# Designing a minibinder against a DUF3800 protein

The target is a DUF3800 domain-containing protein from Eubacteriales, and the sequence used here may be just one domain of it. Its binding site combines two exposed strand edges with neighboring helices. No binding experiment lies behind this text: every structure and every effect is a prediction.

Target sequence: MAFELYCHKFCGIVKQESVLDSIFESKKTKQRYLDYVYKISVKRAFEQLILNKQIIPNEIENIYFFVDEHTTATNGRYELREGIEQELKHGTHNFEYNAYYPPIFPNVRSIDMKFCNSESTLLVRAADIVANRVFYLQRNDLIKLNAINDINLIYFP

Starting binder, 67 residues: MKELFVAIGARRKGEDEPGSDDPDPAIAMFIIRDEEALRRFLAEAEERMDLSPEDAFEALLSLFSDN

Folding the sequences together gives this model.
Amino acid sequence: MAFELYCHKFCGIVKQESVLDSIFESKKTKQRYLDYVYKISVKRAFEQLILNKQIIPNEIENIYFFVDEHTTATNGRYELREGIEQELKHGTHNFEYNAYYPPIFPNVRSIDMKFCNSESTLLVRAADIVANRVFYLQRNDLIKLNAINDINLIYFP
Amino acid sequence: MKELFVAIGARRKGEDEPGSDDPDPAIAMFIIRDEEALRRFLAEAEERMDLSPEDAFEALLSLFSDN
């Protein structure tokens, strides 16, 4: 069984030099921006898989998230879960145009999110290893990073 | 298929990480469409992740690729 066909890998990378310095000056604004990064990375990854017909959104009933407990502060976990659930299950409104965007997964019944200790949760530990290495390559060896075909890179801003 | 499994990992920061601590934050996300593929990944991955960070990454990449 070809694991590549069933496991899709995405990395969200924040180019800090391209983000306003004021966002990274306080812990609160930095965390708010990172929550945006997490939410948008999830959205873009699913949109790409749907566009490429690798998932069929109407068939998905349950989505199980396993998130490294260090991804966000404990007091931000509710907001992260709510933001992702809004995009995937409930749809969103664009205030500026008063437009409603339907949910990405119209038949989803449940979205479960578990914050995990990476030392005891192998899947999360593997994701941590990839995140750390991609960050290192982004700073130190862009040629090598760009030669990796199996990881989809999403840059921010 | 009715279920998706999503893992989200993040660049690890130690509490004592100094100075260059104004990081380009990064996350990694795996979206897994098949429970059997997940089980096979987990069975193969544990020993590979006890390596150095660079070696662990390369070993995980080999699991991502079709053998």
């Amino acid at each position: 069984m070809a694991f590549e066909l069933y496991c899709h890998k995405f990395c969200g990378i924040v180019k800090q030099e391209s983000v306003l310095d004021s966002i990274f000056e306080s812990k609160k604004t930095k965390q708010r921006y990172l929550d945006y990064v997490y939410k948008i990375s999830v959205k873009r990854a699913f949109e790409q898989l749907i566009l490429n017909k690798q998932i069929i959104p109407n068939e998905i009933e349950n989505i199980y998230f396993f998130v490294d407990e260090h991804t966000t502060a404990t007091n931000g976990r509710y907001e992260l879960r709510e933001g992702i659930e809004q995009e995937l299950k409930h749809g969103t409104h664009n205030f500026e145009y008063n437009a409603y965007y339907p949910p990405i997964f119209p038949n989803v019944r449940s979205i479960d999110m578990k914050f995990c200790n990476s030392e005891s949760t192998l899947l999360v530990r593997a994701a941590d290893i990839v995140a750390n290495r991609v960050f290192y390559l982004q700073r130190n060896d862009l040629i090598k990073l760009n030669a990796i075909n199996d990881i989809n890179l999403i840059y921010f801003p | 298929m009715k279920e998706l499994f999503v893992a989200i990992g993040a660049r690890r920061k130690g509490e004592d990480e100094p100075g260059s601590d104004d990081p380009d934050p990064a996350i990694a996300m795996f979206i897994i469409r098949d429970e059997e593929a997940l089980r096979r990944f987990l069975a193969e991955a544990e020993e590979r992740m006890d390596l150095s960070p660079e070696d662990a990454f390369e070993a995980l990449l080999s699991l991502f690729s079709d053998n």

Binder strand 1 pairs with the target strand around Y64, and binder strand 2 with the one around F10. Two binder helices lie against the target helix around A126. Each variant carries one or more swaps in the binder and is compared with the parent, the best design so far.

## The paired strands and the helical flank

The first variant is K2V/I27L. Binder K2, at the start of strand 1, lies against target E61, while I27 in strand 2 touches target Y38. When you put these swaps into the binder, predicted affinity rises, and the variant becomes the parent. V2 now rests on target E59 and I60, and L27 reaches target G12, V37, Y38 and S41. Broader packing is a plausible cause, though neither swap is tested alone.

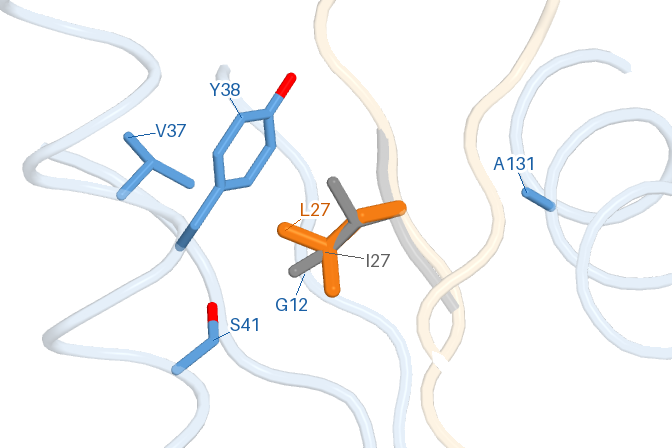
I27L beside target G12, V37, Y38 and S41, with the old side chain gray, the new one orange and target residues blue. Each close-up shows one of several predicted models, with close polar atoms joined by dashes; the discussion ignores those that don't recur across predictions.

In L4Q/L42A/D50N/E54W, binder L4 starts against target F46, I55, I60 and I63, and L42 against target L122 and L123. D50 has no stable partner, and E54 forms salt bridges with target R133 and K144. For this variant, computed binding strength shrinks sharply. Q4 loses target F46 and I55, A42 hardly reaches the target, and W54 trades salt bridges for packing. A polar amide in a greasy pocket is one likely cost among several.

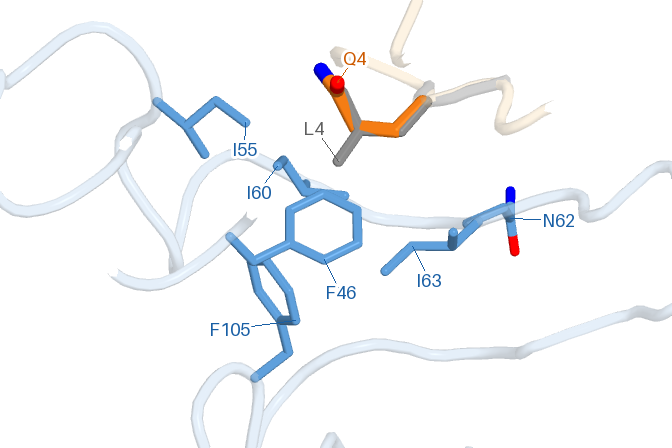
L4Q among target F46, I55, I60 and I63.

Next comes M1R/A10R/R12N/F30I. Binder M1 touches target E59 through E61, the backbones of A10 and R12 bond to target D128 and N132, and F30 spans target C7, K9, A126, A127 and V130. As modeled, the combination impairs binding. R10 adds contacts with target D68 and H70, but I30 keeps only the two target alanines. The smaller side chain may leave the space between strand and helix underfilled.

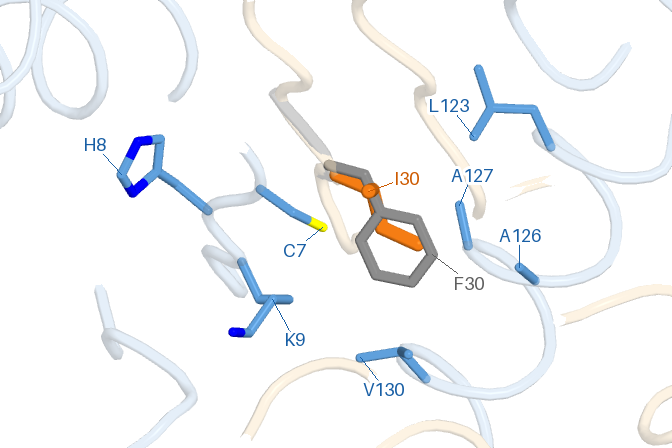
F30I beside target C7, K9, A126, A127 and V130.

L60V/N67D alters binder L60, which sits on target A126 and I129, and the terminal N67, which grazes target D150. The pair greatly weakens predicted binding. V60 no longer reaches target I129, and binder S65 loses its hydrogen bond to target D150. Both shorter reach and the new negative charge could contribute.

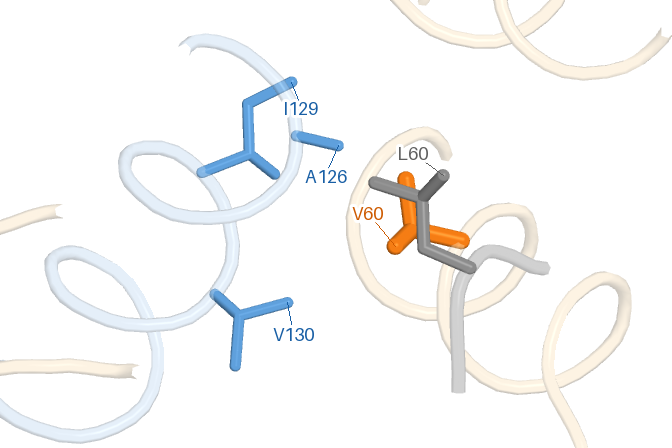
L60V near target A126, I129 and V130.

## Strand side chains and the connecting loop

M29I changes a strand 2 residue lying on target S41, V42 and A45. The predicted outcome is a gain of affinity, so I29 is carried forward. It keeps target S41 and V42 and the backbone pairing with target F10, but drops A45. These contacts do not explain the gain, although a less flexible side chain may be easier to fix in place.

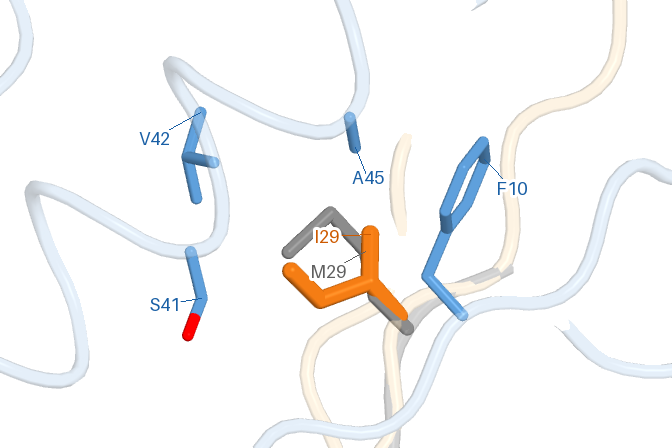
M29I near target F10, S41, V42 and A45.

In A7G/G9S/P23L/P25L, binder A7 starts on target L123, G9 skims target D68 and D128, loop residue P23 brushes target Q16, and P25 touches target V14 and L34. With these swaps, the modeled association improves, and all four enter the parent. S9 hydrogen-bonds to both target aspartates, and L23 covers target Q16, V19, F24, K30 and L34. L25 keeps its pairing with target V14, while G7 makes little contact. The added contacts may help, but the credit belongs to the set.

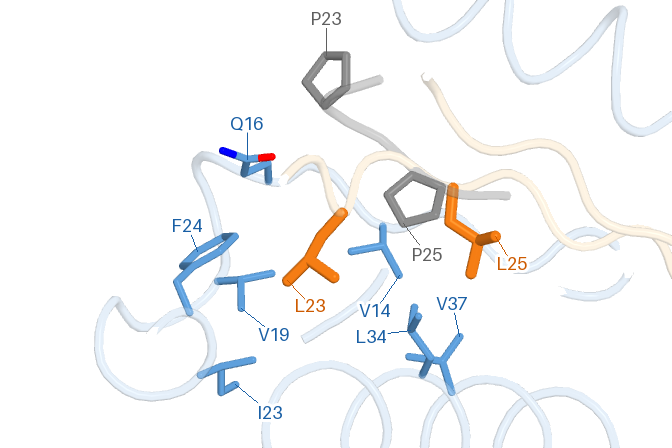
P23L and P25L near target V14, Q16, V19, F24 and L34.

L4M/S9A/A26G/D66E revisits binder L4 in its pocket and S9 at the target aspartates. It also changes A26, on target A131, V134 and F135, and D66, bonded to target H8 and Q54. Once these swaps are in, predicted affinity holds, and the parent stays. M4 touches the same pocket residues, A9 gives up the hydrogen bonds, G26 loses packing, and E66 keeps the bond to target H8. The serine's bonds therefore look dispensable, at least in this combination.

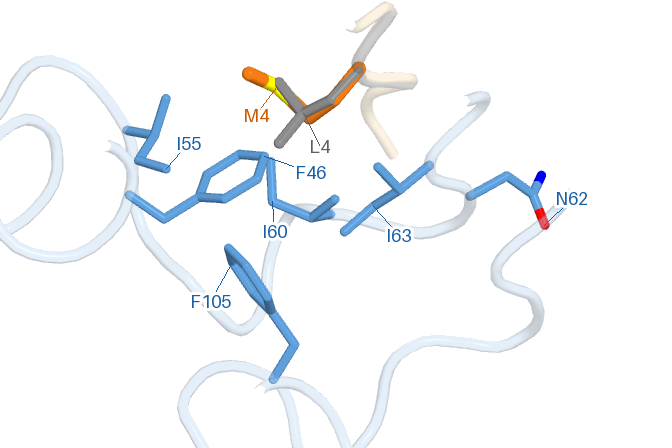
L4M among target F46, I55, I60 and I63.

V2K/L27I/F30D/M49E reverses the first two swaps, at binder V2 (on target E59 and I60) and L27 (on target V37 and Y38). It also replaces F30, between target strand and helix, and M49, on target L122, R125, A126 and I129. For this variant, predicted binding strength shrinks drastically. K2 gains a salt bridge to target E61 and I27 keeps its partners, but D30 loses most of the ring's contacts and E49 has no lasting ones. Carboxylates probably suit these largely nonpolar surfaces poorly.

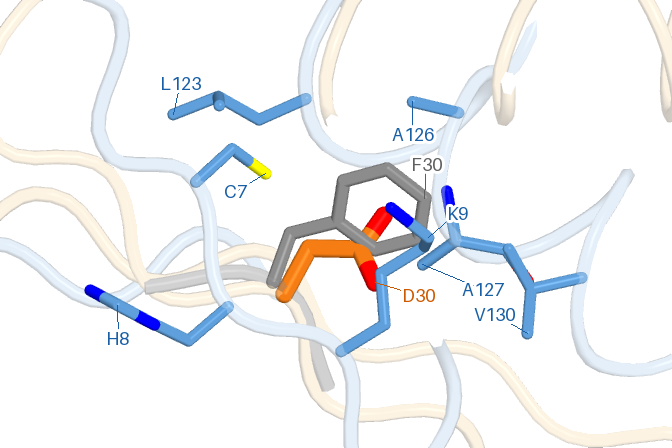
F30D beside target C7, K9, L123, A126 and V130.

In G7S/L25K/I31V/F64H, binder G7 starts close to target L123, L25 on target V14, I31 on target F10, F46 and L49, and F64 on target L5, Y6 and C7. In the model, the set severely impairs binding. K25 and V31 keep their strand pairing, S7 presses against target L123 and V124, and H64 largely lets go. Crowding at binder position 7 and lost packing at 64 are both plausible causes.

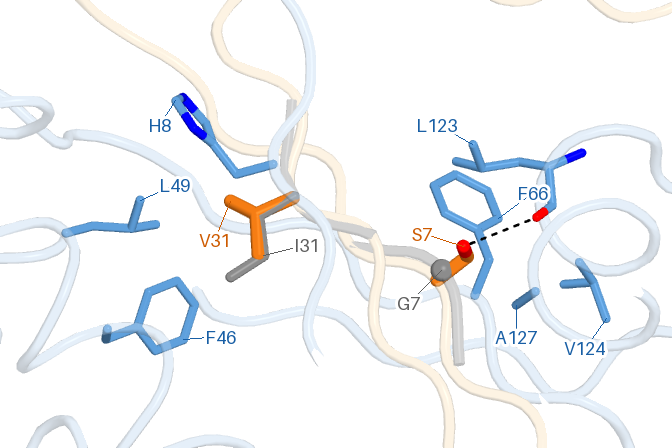
I31V and G7S with target F46, L49, F66, L123 and V124.

## The rim and the start of strand 1

K13F replaces a binder loop lysine that sits near the like charge of target R139. The swap has essentially no effect on predicted binding and is not kept. F13 rests on target F135 and R139, but contact at this probably exposed edge seems to be worth little.

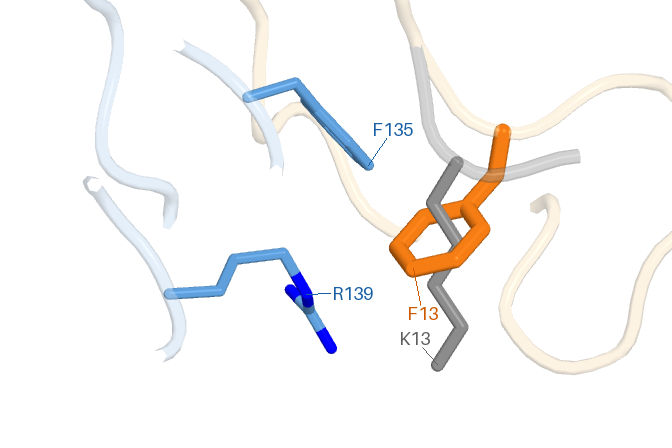
K13F beside target F135 and R139.

E3D/F5Y changes two binder residues that both touch target Y64, E3 also through a hydrogen bond. The prediction is no real change in affinity, so the parent stands. Y5 stays on target Y64, while D3 bonds to target N62 and approaches the like charge of target E61. This face of the strand appears tolerant.

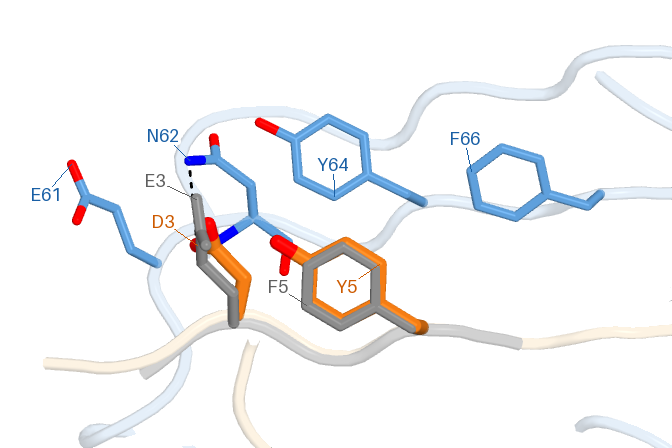
E3D and F5Y along target E61, N62, Y64 and F66.

L4M/R33K/F57Y/L63F involves the binder's pocket residue L4; R33, which grazes target Y6 and Q54; F57, on target V130, R133, V134, L137 and I148; and L63, whose backbone bonds to target K9. With these swaps, the modeled association deteriorates greatly. M4 loses target I63, K33 remains peripheral, Y57 loses target V134, L137 and I148, and F63 disengages. Since L4M was tolerated in another combination, suspicion falls more on binder positions 57 and 63.

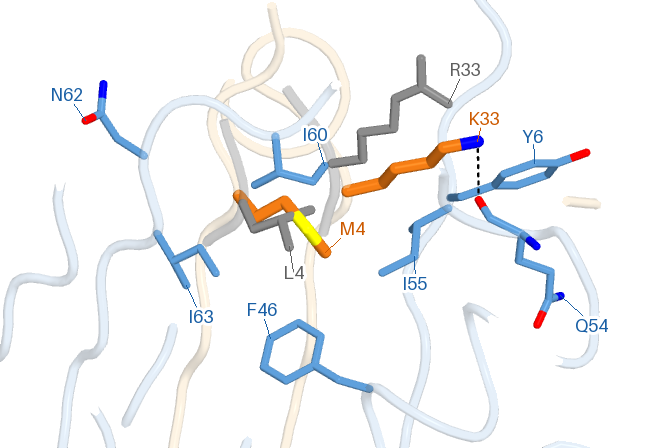
L4M and R33K with target Y6, F46, Q54, I55, I60 and I63.

R40K alters a residue in binder helix 1 that leans on target L5. When you make this swap, predicted affinity holds, and the parent is unchanged. K40 scarcely touches target L5, suggesting that this contact is minor.

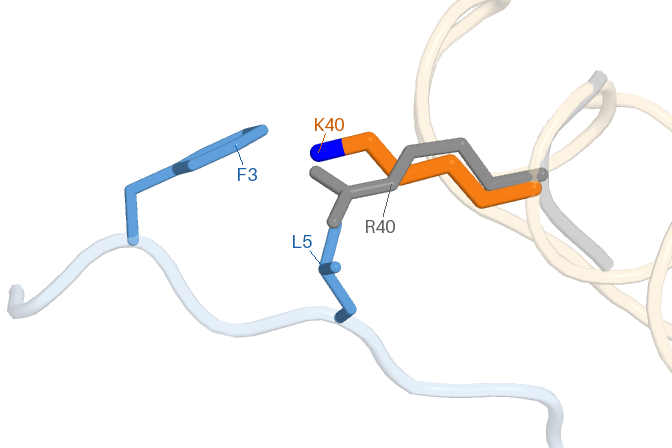
R40K near target F3 and L5.

## Along the strands, loop and tail

In V6T/L23M/L60Y/F64L, binder V6 starts on target F65 and pairs with target Y64 and F66. L23 covers the patch around target F24, L60 sits on target A126 and I129, and F64 on target L5 through C7. For this variant, computed binding strength shrinks steeply. T6 pairs with target F66 and D68 instead, suggesting that the strand has slipped. M23 covers less, and Y60 and L64 only graze target K9. Any of these changes could contribute.

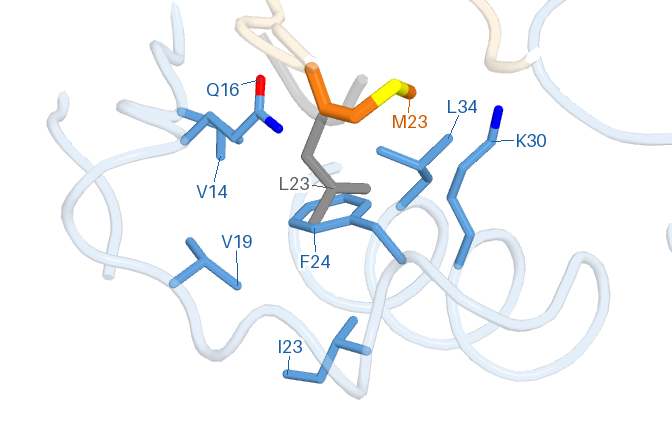
L23M near target Q16, V19, F24, K30 and L34.

F5M removes the binder ring that lies on target Y64. As modeled, it leaves binding about the same and is not adopted. M5 touches target Y64 and F66, so an aromatic ring seems unnecessary here.

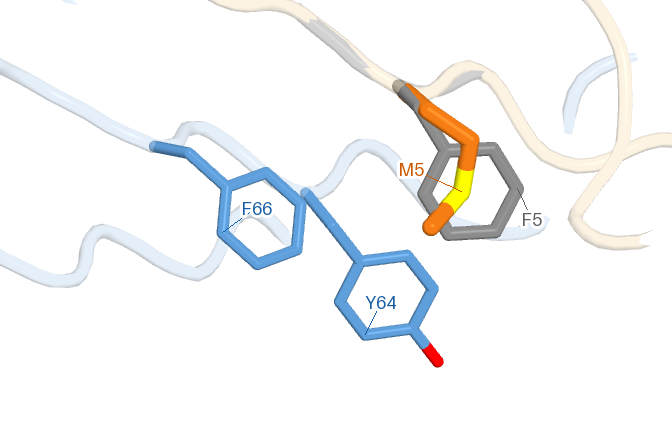
F5M beside target Y64 and F66.

I29L returns to the binder residue on target S41 and V42. It has no clear effect on predicted binding, and I29 stays. L29 keeps both contacts and adds packing on target F10. Either branched side chain apparently serves, so isoleucine's particular shape is unlikely to explain its advantage over methionine.

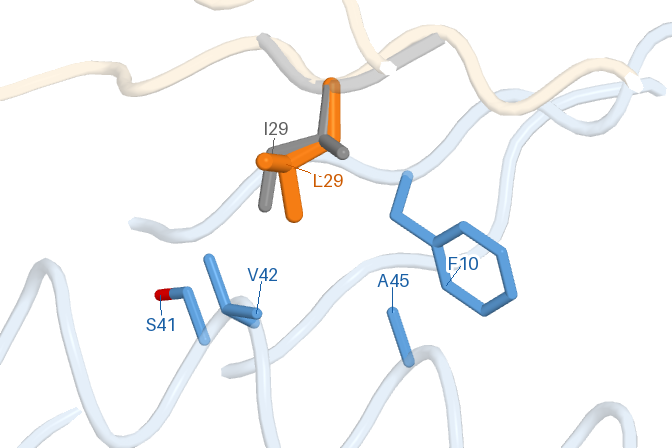
I29L near target F10, S41, V42 and A45.

L23V/I32V shortens binder L23, on the patch around target F24, and I32, on target C7. The predicted outcome is essentially unchanged affinity, and the parent remains. V32 still touches target C7, while V23 keeps target Q16, F24 and K30 but loses V19 and L34. Leucine's full reach does not seem necessary.

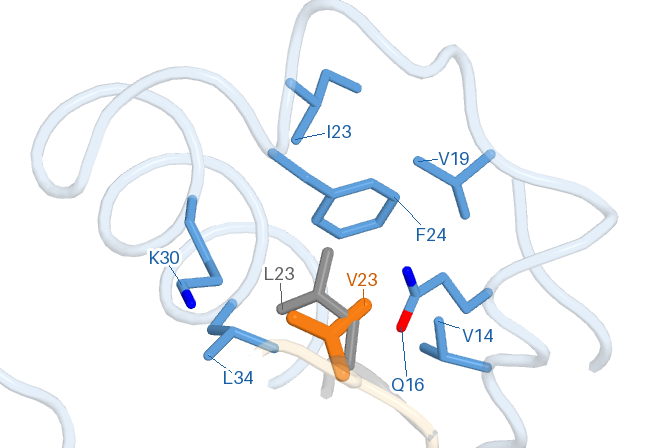
L23V near target Q16, V19, F24, K30 and L34.

G7N adds a side chain where binder G7 lies lightly against target F66, L123 and A127. With this swap, the modeled association deteriorates sharply. N7 presses on target L123, while binder F30 loses that contact and binder L60 loses its bond to target K9. A polar side chain wedged into this tight, nonpolar space probably disturbs its neighbors, which also fits the variant containing G7S.

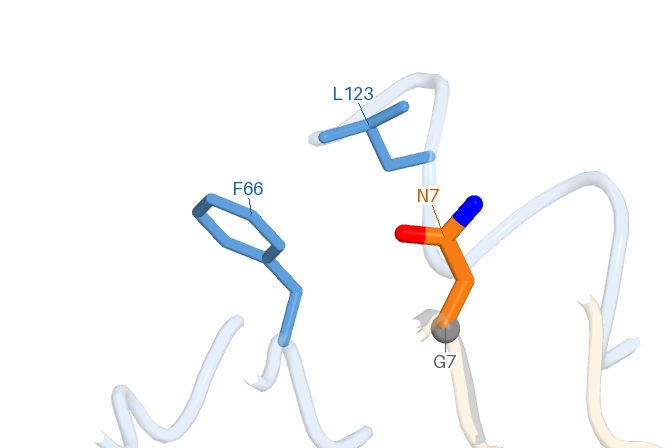
G7N beside target F66 and L123.

## What the target wants

The best design carries K2V/A7G/G9S/P23L/P25L/I27L/M29I. It is predicted to bind far better than the starting binder, and its modeled interface is confident.

Final sequence: MVELFVGISARRKGEDEPGSDDLDLALAIFIIRDEEALRRFLAEAEERMDLSPEDAFEALLSLFSDN

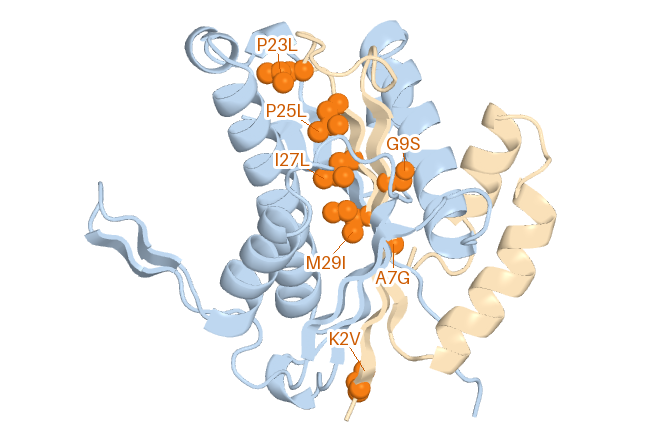
The final complex, with the target pale blue, the binder pale orange and side chains that differ from the start as orange spheres.

The predictions favor two binder strands paired in register with the target's edges and backed by nonpolar side chains. Binder position 4 suits leucine, or possibly methionine, in the pocket at target F46. Position 29 suits isoleucine or leucine, and position 7 does best as glycine. Valine at 2, leucine at 27 and the swaps at 7, 9, 23 and 25 improve the predictions as groups.

The models also favor keeping binder F30, M49, F57 and L60 against the target helix around A126, and F64 against target L5 through C7, although this evidence comes from combined swaps. Binder positions 3, 5, 13, 23, 32 and 40 accept some variation. The changes to avoid are polar or charged groups on the nonpolar contacts, smaller side chains at 30 and 60, and added polar bulk at 7.